The target is an ester cyclase from Halobacteriales.

Target sequence: MEDVDENKEVVNRLINEFVNEGNEAVADELLAADYVRYDPDAPSGTQDADEFKAMIRTFGEAFPDAEVKIEEMIGEGDLVVFRGTETGTHEGEFVGHEPTGETFEITGLAMHRVRDGQITETWANWDMLGMMQQLGIVPTPDELTELSD

Starting minibinder sequence: SKEIIKKVLSYAEQFAAIGDSSDIPKKKELLKKAKKLAKKMKKEKDRKEVIYVIELLQKFLDNGGGSVGVIEYLIEELIILLKRML

Predicted structure:
């Protein structure tokens, strides 16, 4: 029996306690043993629970103040979807790039399947290109022409 | 001359054709070949632009963190830059 309010609370806890605060014990509690995250920004397009935890850990080292704010959340059946805003400041090494000190603000969507109080699947899409451009890591087309004077 | 630019463009187009997560060693090989030829480009402005994008692509392939969208954006920009120079 799916309880949409309980499923929303599972997702709220995953975001606020694990993603935002780095509490991996919460991830161990809330992610199913067979968890799969579908994320086009992941190297192979998917992550298991251990890979997702490693990503959040590495991200938190580069962006210690990173925060996902859930703007809207809806649920139906065993699915919970939120739209969110993520912010952060580039304070540590990220994917081979020294910190720039720049801030980012991006939007994204994530859909979670929740069964028996645990998330079994996530489909996530975040504006990673926009983030990299805001941080000054990836140039816009106009910025490319400025490199040559 | 434009012959060097055409060869660099050919390598960039081969990179783009491989697909997202496929054959990373081949992608790295194509970038090495493209960079070697790009260093021979005579116009300094054009050379700097092309090498900058190639090196950024190399950095993402070497260190990870290059999402499909980021890698695709960079290789497409490289192709656009090279075509403009022809």
């Amino acid at each position: 029996m799916e309880d949409v309010d309980e499923n929303k609370e599972v997702v709220n806890r995953l975001i606020n306690e694990f993603v935002n605060e780095g509490n991996e014990a919460v991830a161990d509690e809330l992610l199913a043993a067979d968890y799969v995250r579908y994320d086009p920004d992941a190297p192979s397009g998917t992550q298991d629970a251990d890979e997702f935890k490693a990503m959040i850990r590495t991200f938190g080292e580069a962006f210690p103040d990173a925060e996902v704010k859930i703007e809207e959340m809806i649920g139906e059946g065993d699915l919970v979807v939120f739209r969110g805003t993520e912010t952060g400041t580039h304070e540590g090494e990220f994917v081979g790039h020294e910190p720039t000190g720049e801030t980012f603000e991006i939007t994204g969507l994530a859909m979670h399947r929740v069964r028996d109080g645990q998330i079994t699947e996530t489909w996530a899409n975040w504006d990673m290109l926009g983030m990299m451009q805001q941080l000054g890591i990836v140039p816009t087309p106009d910025e490319l022409t400025e490199l040559s004077d | 001359s434009k012959e060097i630019i055409k060869k660099v463009l050919s390598y960039a187009e081969q990179f783009a054709a491989i697909g997202d997560s496929s054959d990373i060693p081949k992608k790295k090989e194509l970038l090495k070949k493209a960079k070697k030829l790009a260093k021979k480009m005579k116009k300094e402005k054009d050379r700097k632009e092309v090498i900058y994008v190639i090196e950024l692509l190399q950095k993402f392939l070497d260190n990870g963190g290059g999402s499909v969208g980021v890698i695709e954006y960079l290789i497409e920009e490289l192709i656009i830059l090279l075509k403009r120079m022809l």

All structures and outcomes here are computed predictions, and none has been measured in an experiment.

## Design 1: L56V

Binder L56, in helix 3, lightly brushes target H97, I137, V138 and P139. What happens when it shrinks to valine?

Prediction: The design underperforms in silico, so the starting sequence remains the current lead. V56 no longer reaches P139, and binder Y52 and V53 lose their packing against target L144. Leucine's extra length probably helps seat the helix.

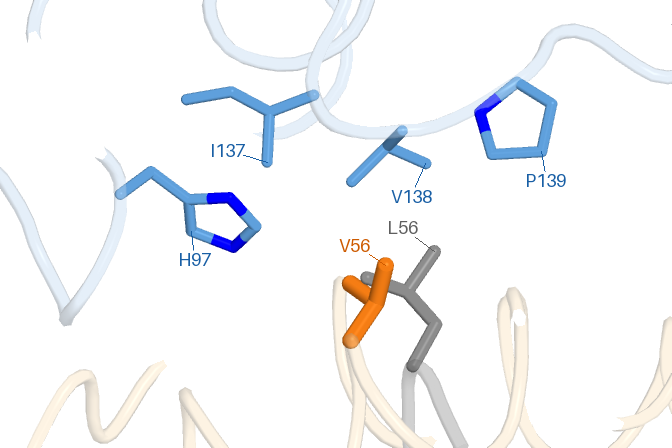
L56V beside target H97, I137, V138 and P139, with the old side chain gray, the new one orange and target residues blue. The close-ups each come from a single predicted structure, whose polar contacts are dashed; the discussion ignores those that don't recur across predictions.

## Design 2: S21H

Binder S21 sits in a loop and only grazes target P43. How does the larger histidine fare?

Prediction: The modelled interaction gets stronger, and this design becomes the current lead. H21 hydrogen-bonds to the backbone of target P40 and rests against P43, S44 and G45. A ring with polar nitrogens seems well suited to the exposed backbone of this target loop.

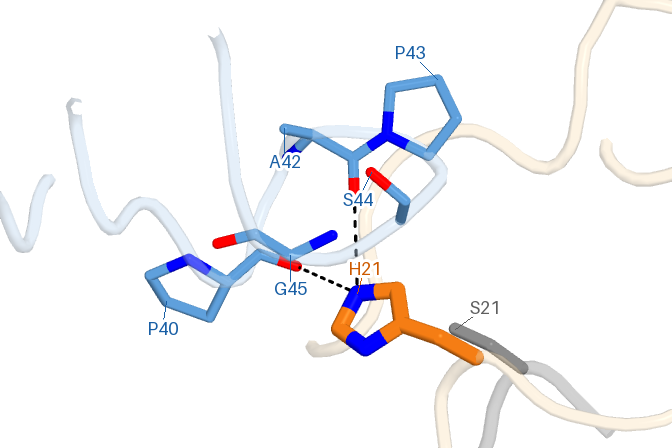
S21H beside target P40, A42, P43, S44 and G45.

## Design 3: K45N

In helix 3, binder K45 lies against target S148 and hydrogen-bonds to it through its own backbone. Does a shorter, neutral asparagine make a difference?

Prediction: The design ties with the current lead, which keeps K45. N45 has no lasting target contact, suggesting that the contact with S148 contributes little.

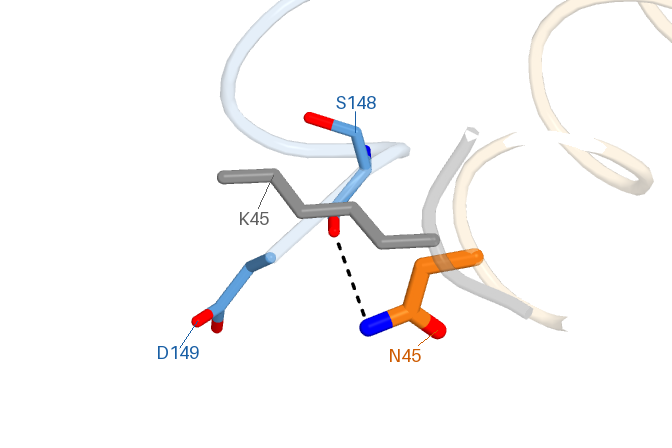
K45N near target S148 and D149.

## Design 4: K48Q

Binder K48, a turn further along, skims target S148. What comes of removing its charge with glutamine?

Prediction: The modelled interaction holds level, and K48 stays. Q48 makes no steady contact, and binder E77 slips off target P141. Position 48 appears peripheral.

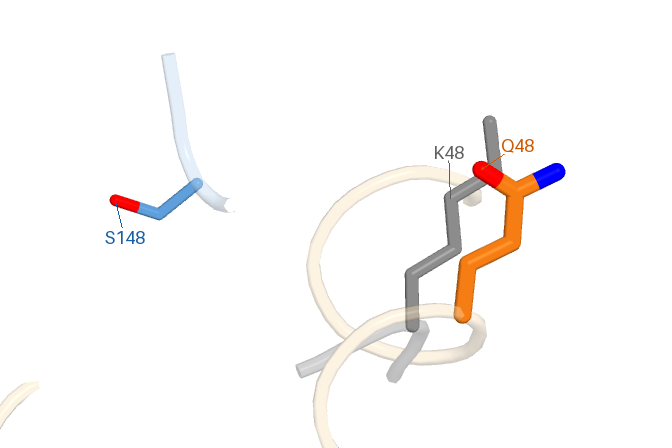
K48Q near target S148.

## Design 5: Y52F

Binder Y52, in helix 3, leans on target P139, L144 and L147. Does it matter if a mutation to phenylalanine removes its hydroxyl?

Prediction: Performance in silico is much the same, so Y52 remains. F52 keeps P139 and L147 but loses L144, while binder L56 and V68 gain contacts. The hydroxyl looks dispensable.

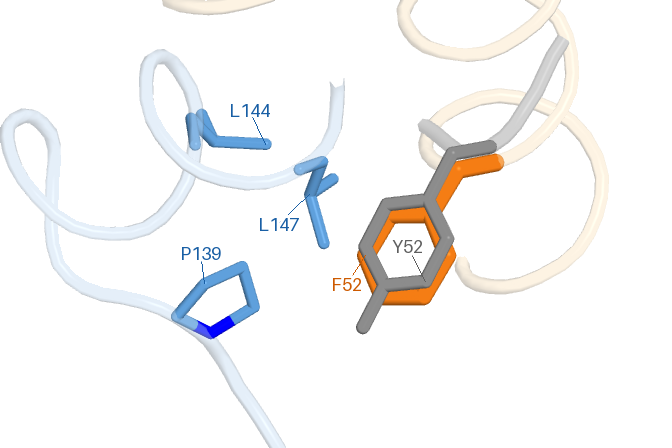
Y52F with target P139, L144 and L147.

## Design 6: E77Q

In helix 4, binder E77 rests against target P141 and L144. What does glutamine, similar in shape but uncharged, do here?

Prediction: This design outperforms the current lead in silico and replaces it. Q77 packs against L144 alone, and binder V68 gains a backbone-to-backbone hydrogen bond with target P40. A neutral amide is probably easier to place beside these nonpolar residues than a carboxylate.

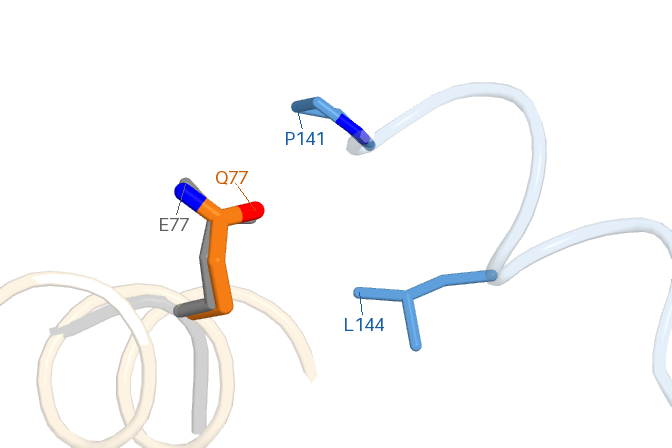
E77Q with target P141 and L144.

## Design 7: H21S

Binder H21 now touches target P40, P43, S44 and G45 and hydrogen-bonds to the backbone of A42 and P43. With Q77 in the binder, what follows from restoring serine?

Prediction: The modelled interaction gets weaker, and H21 is retained. S21 has no stable target contact, presumably because it is too short to bridge the gap.

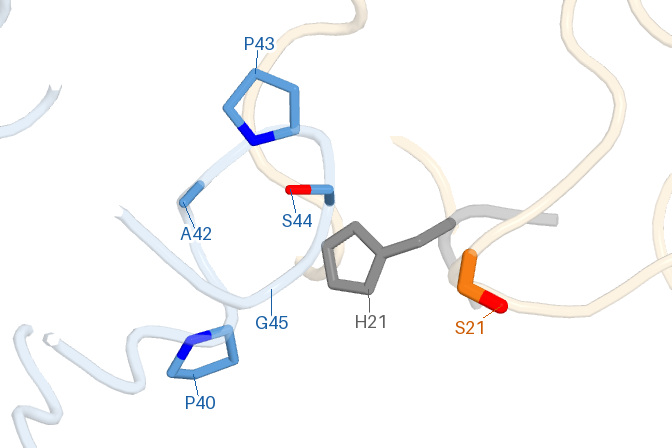
H21S beside target P40, A42, P43, S44 and G45.

## Design 8: N63E

Binder N63, in helix 3, sits against target V95. How does a longer, negatively charged glutamate compare?

Prediction: It underperforms in silico, so the current lead keeps N63. E63 only grazes target V95 and G96. A charged group may prefer water to this uncharged surface.

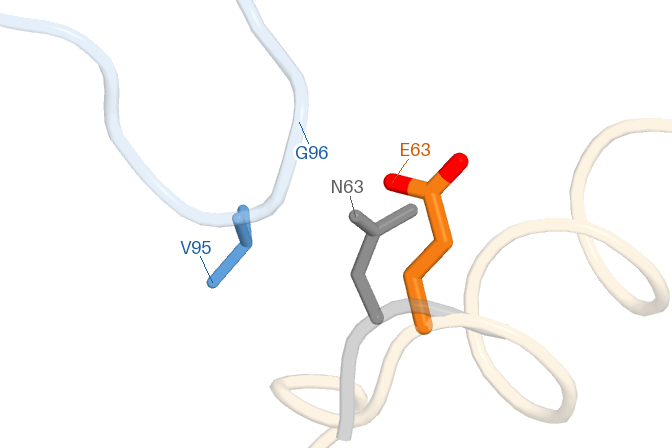
N63E near target V95 and G96.

## Design 9: H21L

Binder H21 both packs against and hydrogen-bonds to the target loop from P40 to G45. What if nonpolar leucine takes its place?

Prediction: The result is a weaker modelled interaction, and histidine stays. L21 merely brushes target P43, and binder V68 loses its hydrogen bond with target P40. Bulk alone seems insufficient, since leucine's side chain cannot hydrogen-bond to the loop.

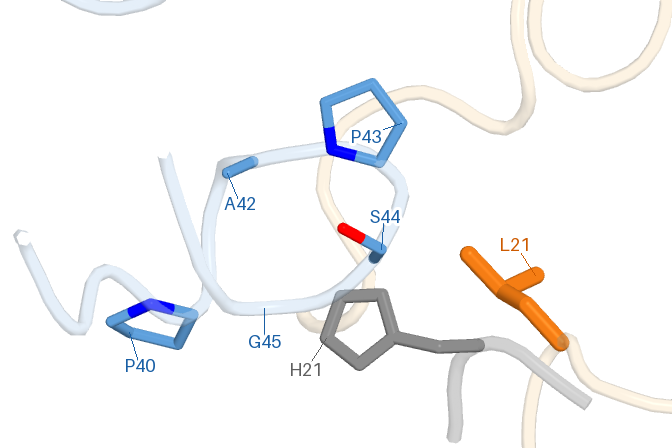
L21 in place of H21 beside target P40, A42, P43, S44 and G45.

## Design 10: V53I

Binder V53, in helix 3, just reaches target L144. What is the effect of isoleucine's extra carbon?

Prediction: The design is on a par with the current lead and is not carried forward. I53 packs against L144, but binder Y52 stops doing so, which may amount to an even trade. Binder H21 also gains a hydrogen bond to target G45.

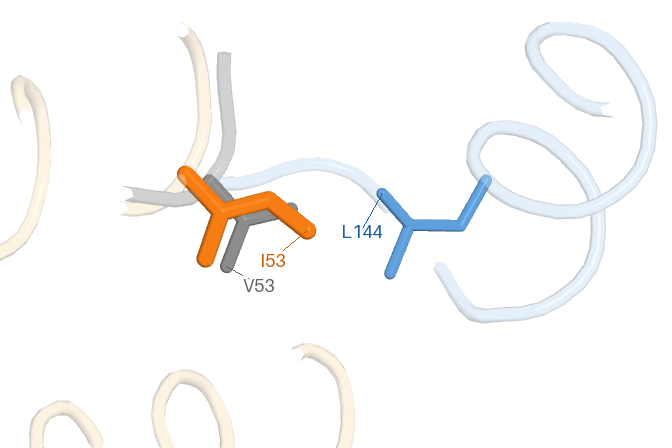
V53I with target L144.

## Design 11: Q77H

Binder Q77 lies against target L144. How does a histidine ring perform in this part of helix 4?

Prediction: The design underperforms in silico, leaving Q77 in place. H77 still meets L144, as binder Y73 now does, but binder K45, Y52 and V68 lose contacts. The rigid ring may shift the binder in a way that flexible glutamine avoids.

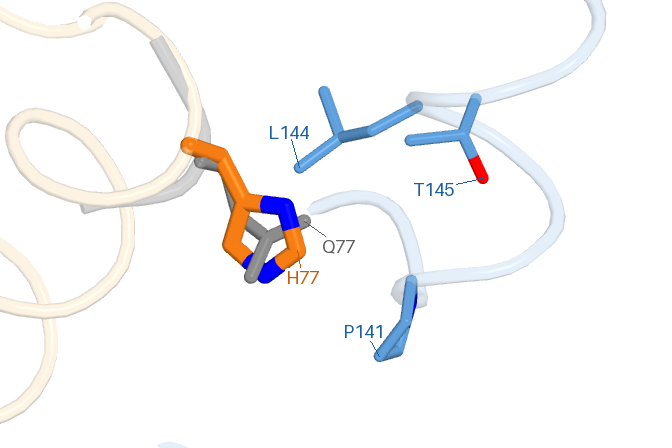
Q77H with target P141, L144 and T145.

## Design 12: H21M

Binder H21 lies along the target loop, bonded to the backbone of A42 and P43. What happens with a long, flexible methionine?

Prediction: The modelled interaction weakens, so H21 remains. M21 packs against target P43 only, and binder V68 loses both its packing and its hydrogen bond with target P40. Together with serine and leucine, this suggests that the position needs both reach and polarity.

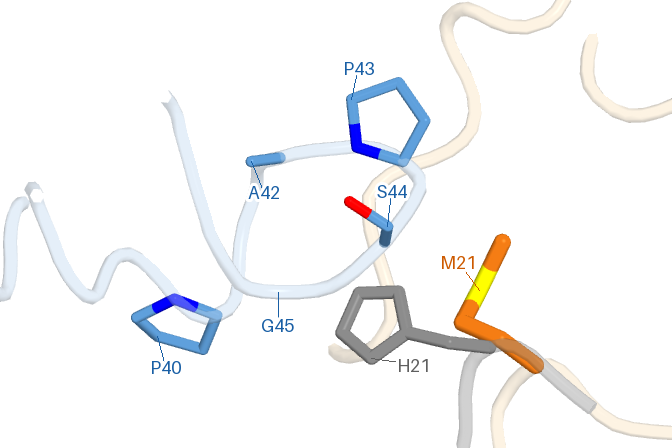
H21M beside target P40, A42, P43, S44 and G45.

## Design 13: E49L

Binder E49, in helix 3, makes glancing contact with target L144 and T145. What does exchanging this acid for leucine do?

Prediction: The design outperforms in silico and becomes the current lead. L49 settles against target L147 and S148, and binder K45 gains packing and a hydrogen bond with target D149, although binder Y52 lets go of target L144 and L147. A nonpolar side chain likely suits this leucine-bearing target helix better.

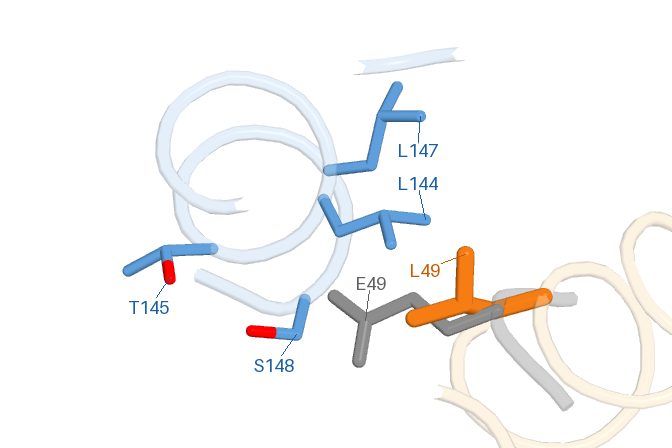
E49L with target L144, T145, L147 and S148.

## Design 14: R84K

Binder R84, in helix 4, skims target T145. Does lysine, with the same charge on a smaller group, change anything?

Prediction: The modelled interaction is essentially unchanged, and R84 stays. K84 has no persistent target contact, so arginine's light touch probably matters little.

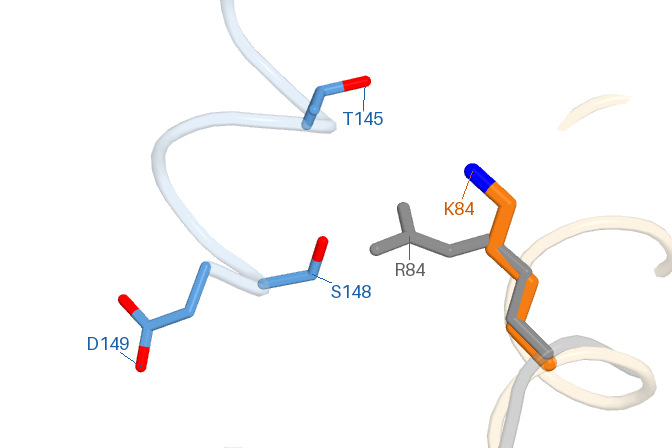
R84K near target T145, S148 and D149.

## Design 15: Y52M

In the current lead, binder Y52 packs against only target P139. What happens when methionine replaces its ring?

Prediction: The designs perform alike in silico, and Y52 is kept. M52 makes only faint contact with target P139, L144 and L147. An aromatic ring seems optional here, at least with L49 in the binder.

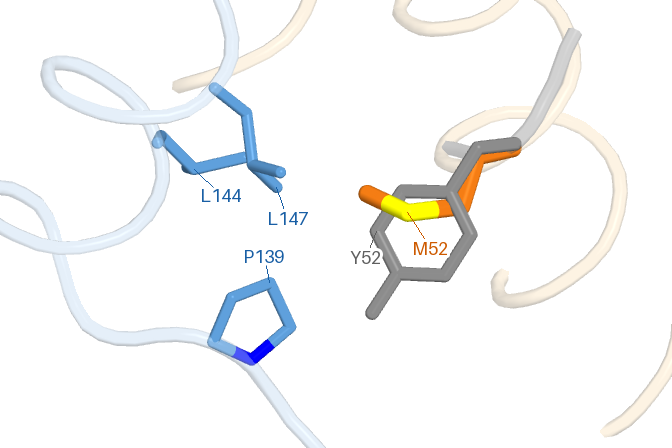
Y52M with target P139, L144 and L147.

## Design 16: R84Q

Binder R84 carries a positive charge just within reach of target T145. How does neutral glutamine compare?

Prediction: It comes out level, and the current lead stands. Q84 makes no steady target contact, and the charge appears unimportant to the modelled interaction.

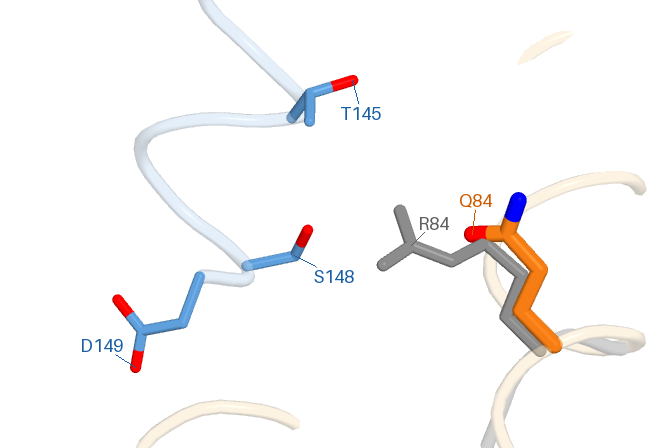
R84Q near target T145, S148 and D149.

## Design 17: V68R

Binder V68, in helix 4, rests on target P40, and their backbones share a hydrogen bond. What does a large, charged arginine do there?

Prediction: Little changes in silico, so V68 stays. R68 keeps both interactions and adds a hydrogen bond from its backbone to target D41, while binder S67 loses target M128. Bonds made by the backbone may explain why such different side chains are tolerated.

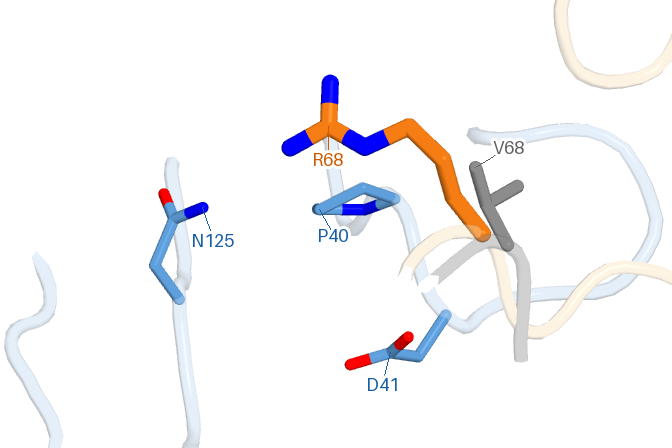
V68R with target P40, D41 and N125.

## Design 18: S67F

Binder S67, in the loop before helix 4, hydrogen-bonds to target D41 and touches D41 and M128. What comes of trading its hydroxyl for phenylalanine's ring?

Prediction: The modelled interaction gets stronger, and the mutation is kept. F67 forms a backbone-to-backbone hydrogen bond with target D41 and nestles against D41, F94, V95, M128 and M132. Filling this largely hydrophobic patch probably outweighs the contacts lost by binder F60 and V70.

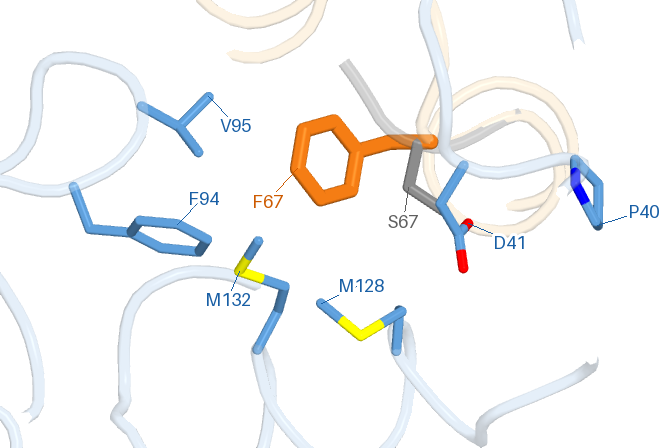
S67F with target P40, D41, F94, V95, M128 and M132.

## What the predictions favor

Design 18 is the best overall, combining S21H, E49L, S67F and E77Q. It far outperforms the starting design in silico, and its interface is predicted with confidence.

Final sequence: SKEIIKKVLSYAEQFAAIGDHSDIPKKKELLKKAKKLAKKMKKEKDRKLVIYVIELLQKFLDNGGGFVGVIEYLIEQLIILLKRML

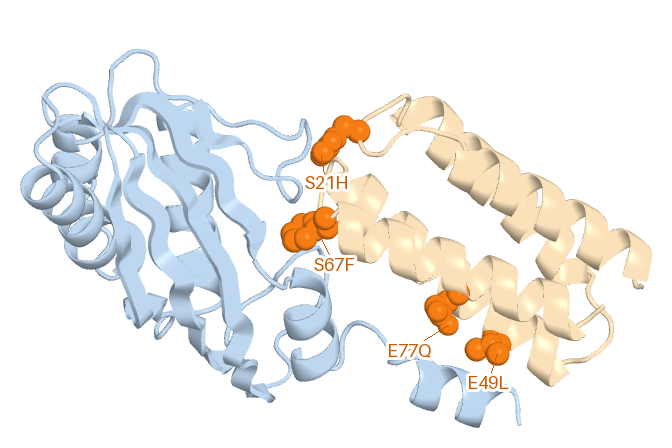
The final complex, with the target pale blue, the binder pale orange and side chains that differ from the start as orange spheres.

The predictions favor nonpolar side chains against the target's hydrophobic surfaces: phenylalanine at binder position 67 for target F94, V95, M128 and M132, leucine at 49 for target L147, and leucine at 56 for target P139. Binder F60, V70 and Y73 also cover nonpolar target residues, though no mutation tests them.

They also favor particular polar groups: histidine at binder position 21 for the backbone of the target's P40 to G45 loop, and neutral amides at 63 and 77, beside target V95 and L144. Binder positions 45, 48, 52, 53, 68 and 84 tolerate the mutations tried without clear gain.

For a stronger predicted interaction, the binder should avoid glutamate at 49, 63 and 77, histidine at 77, valine at 56, serine at 67, and serine, leucine or methionine at 21.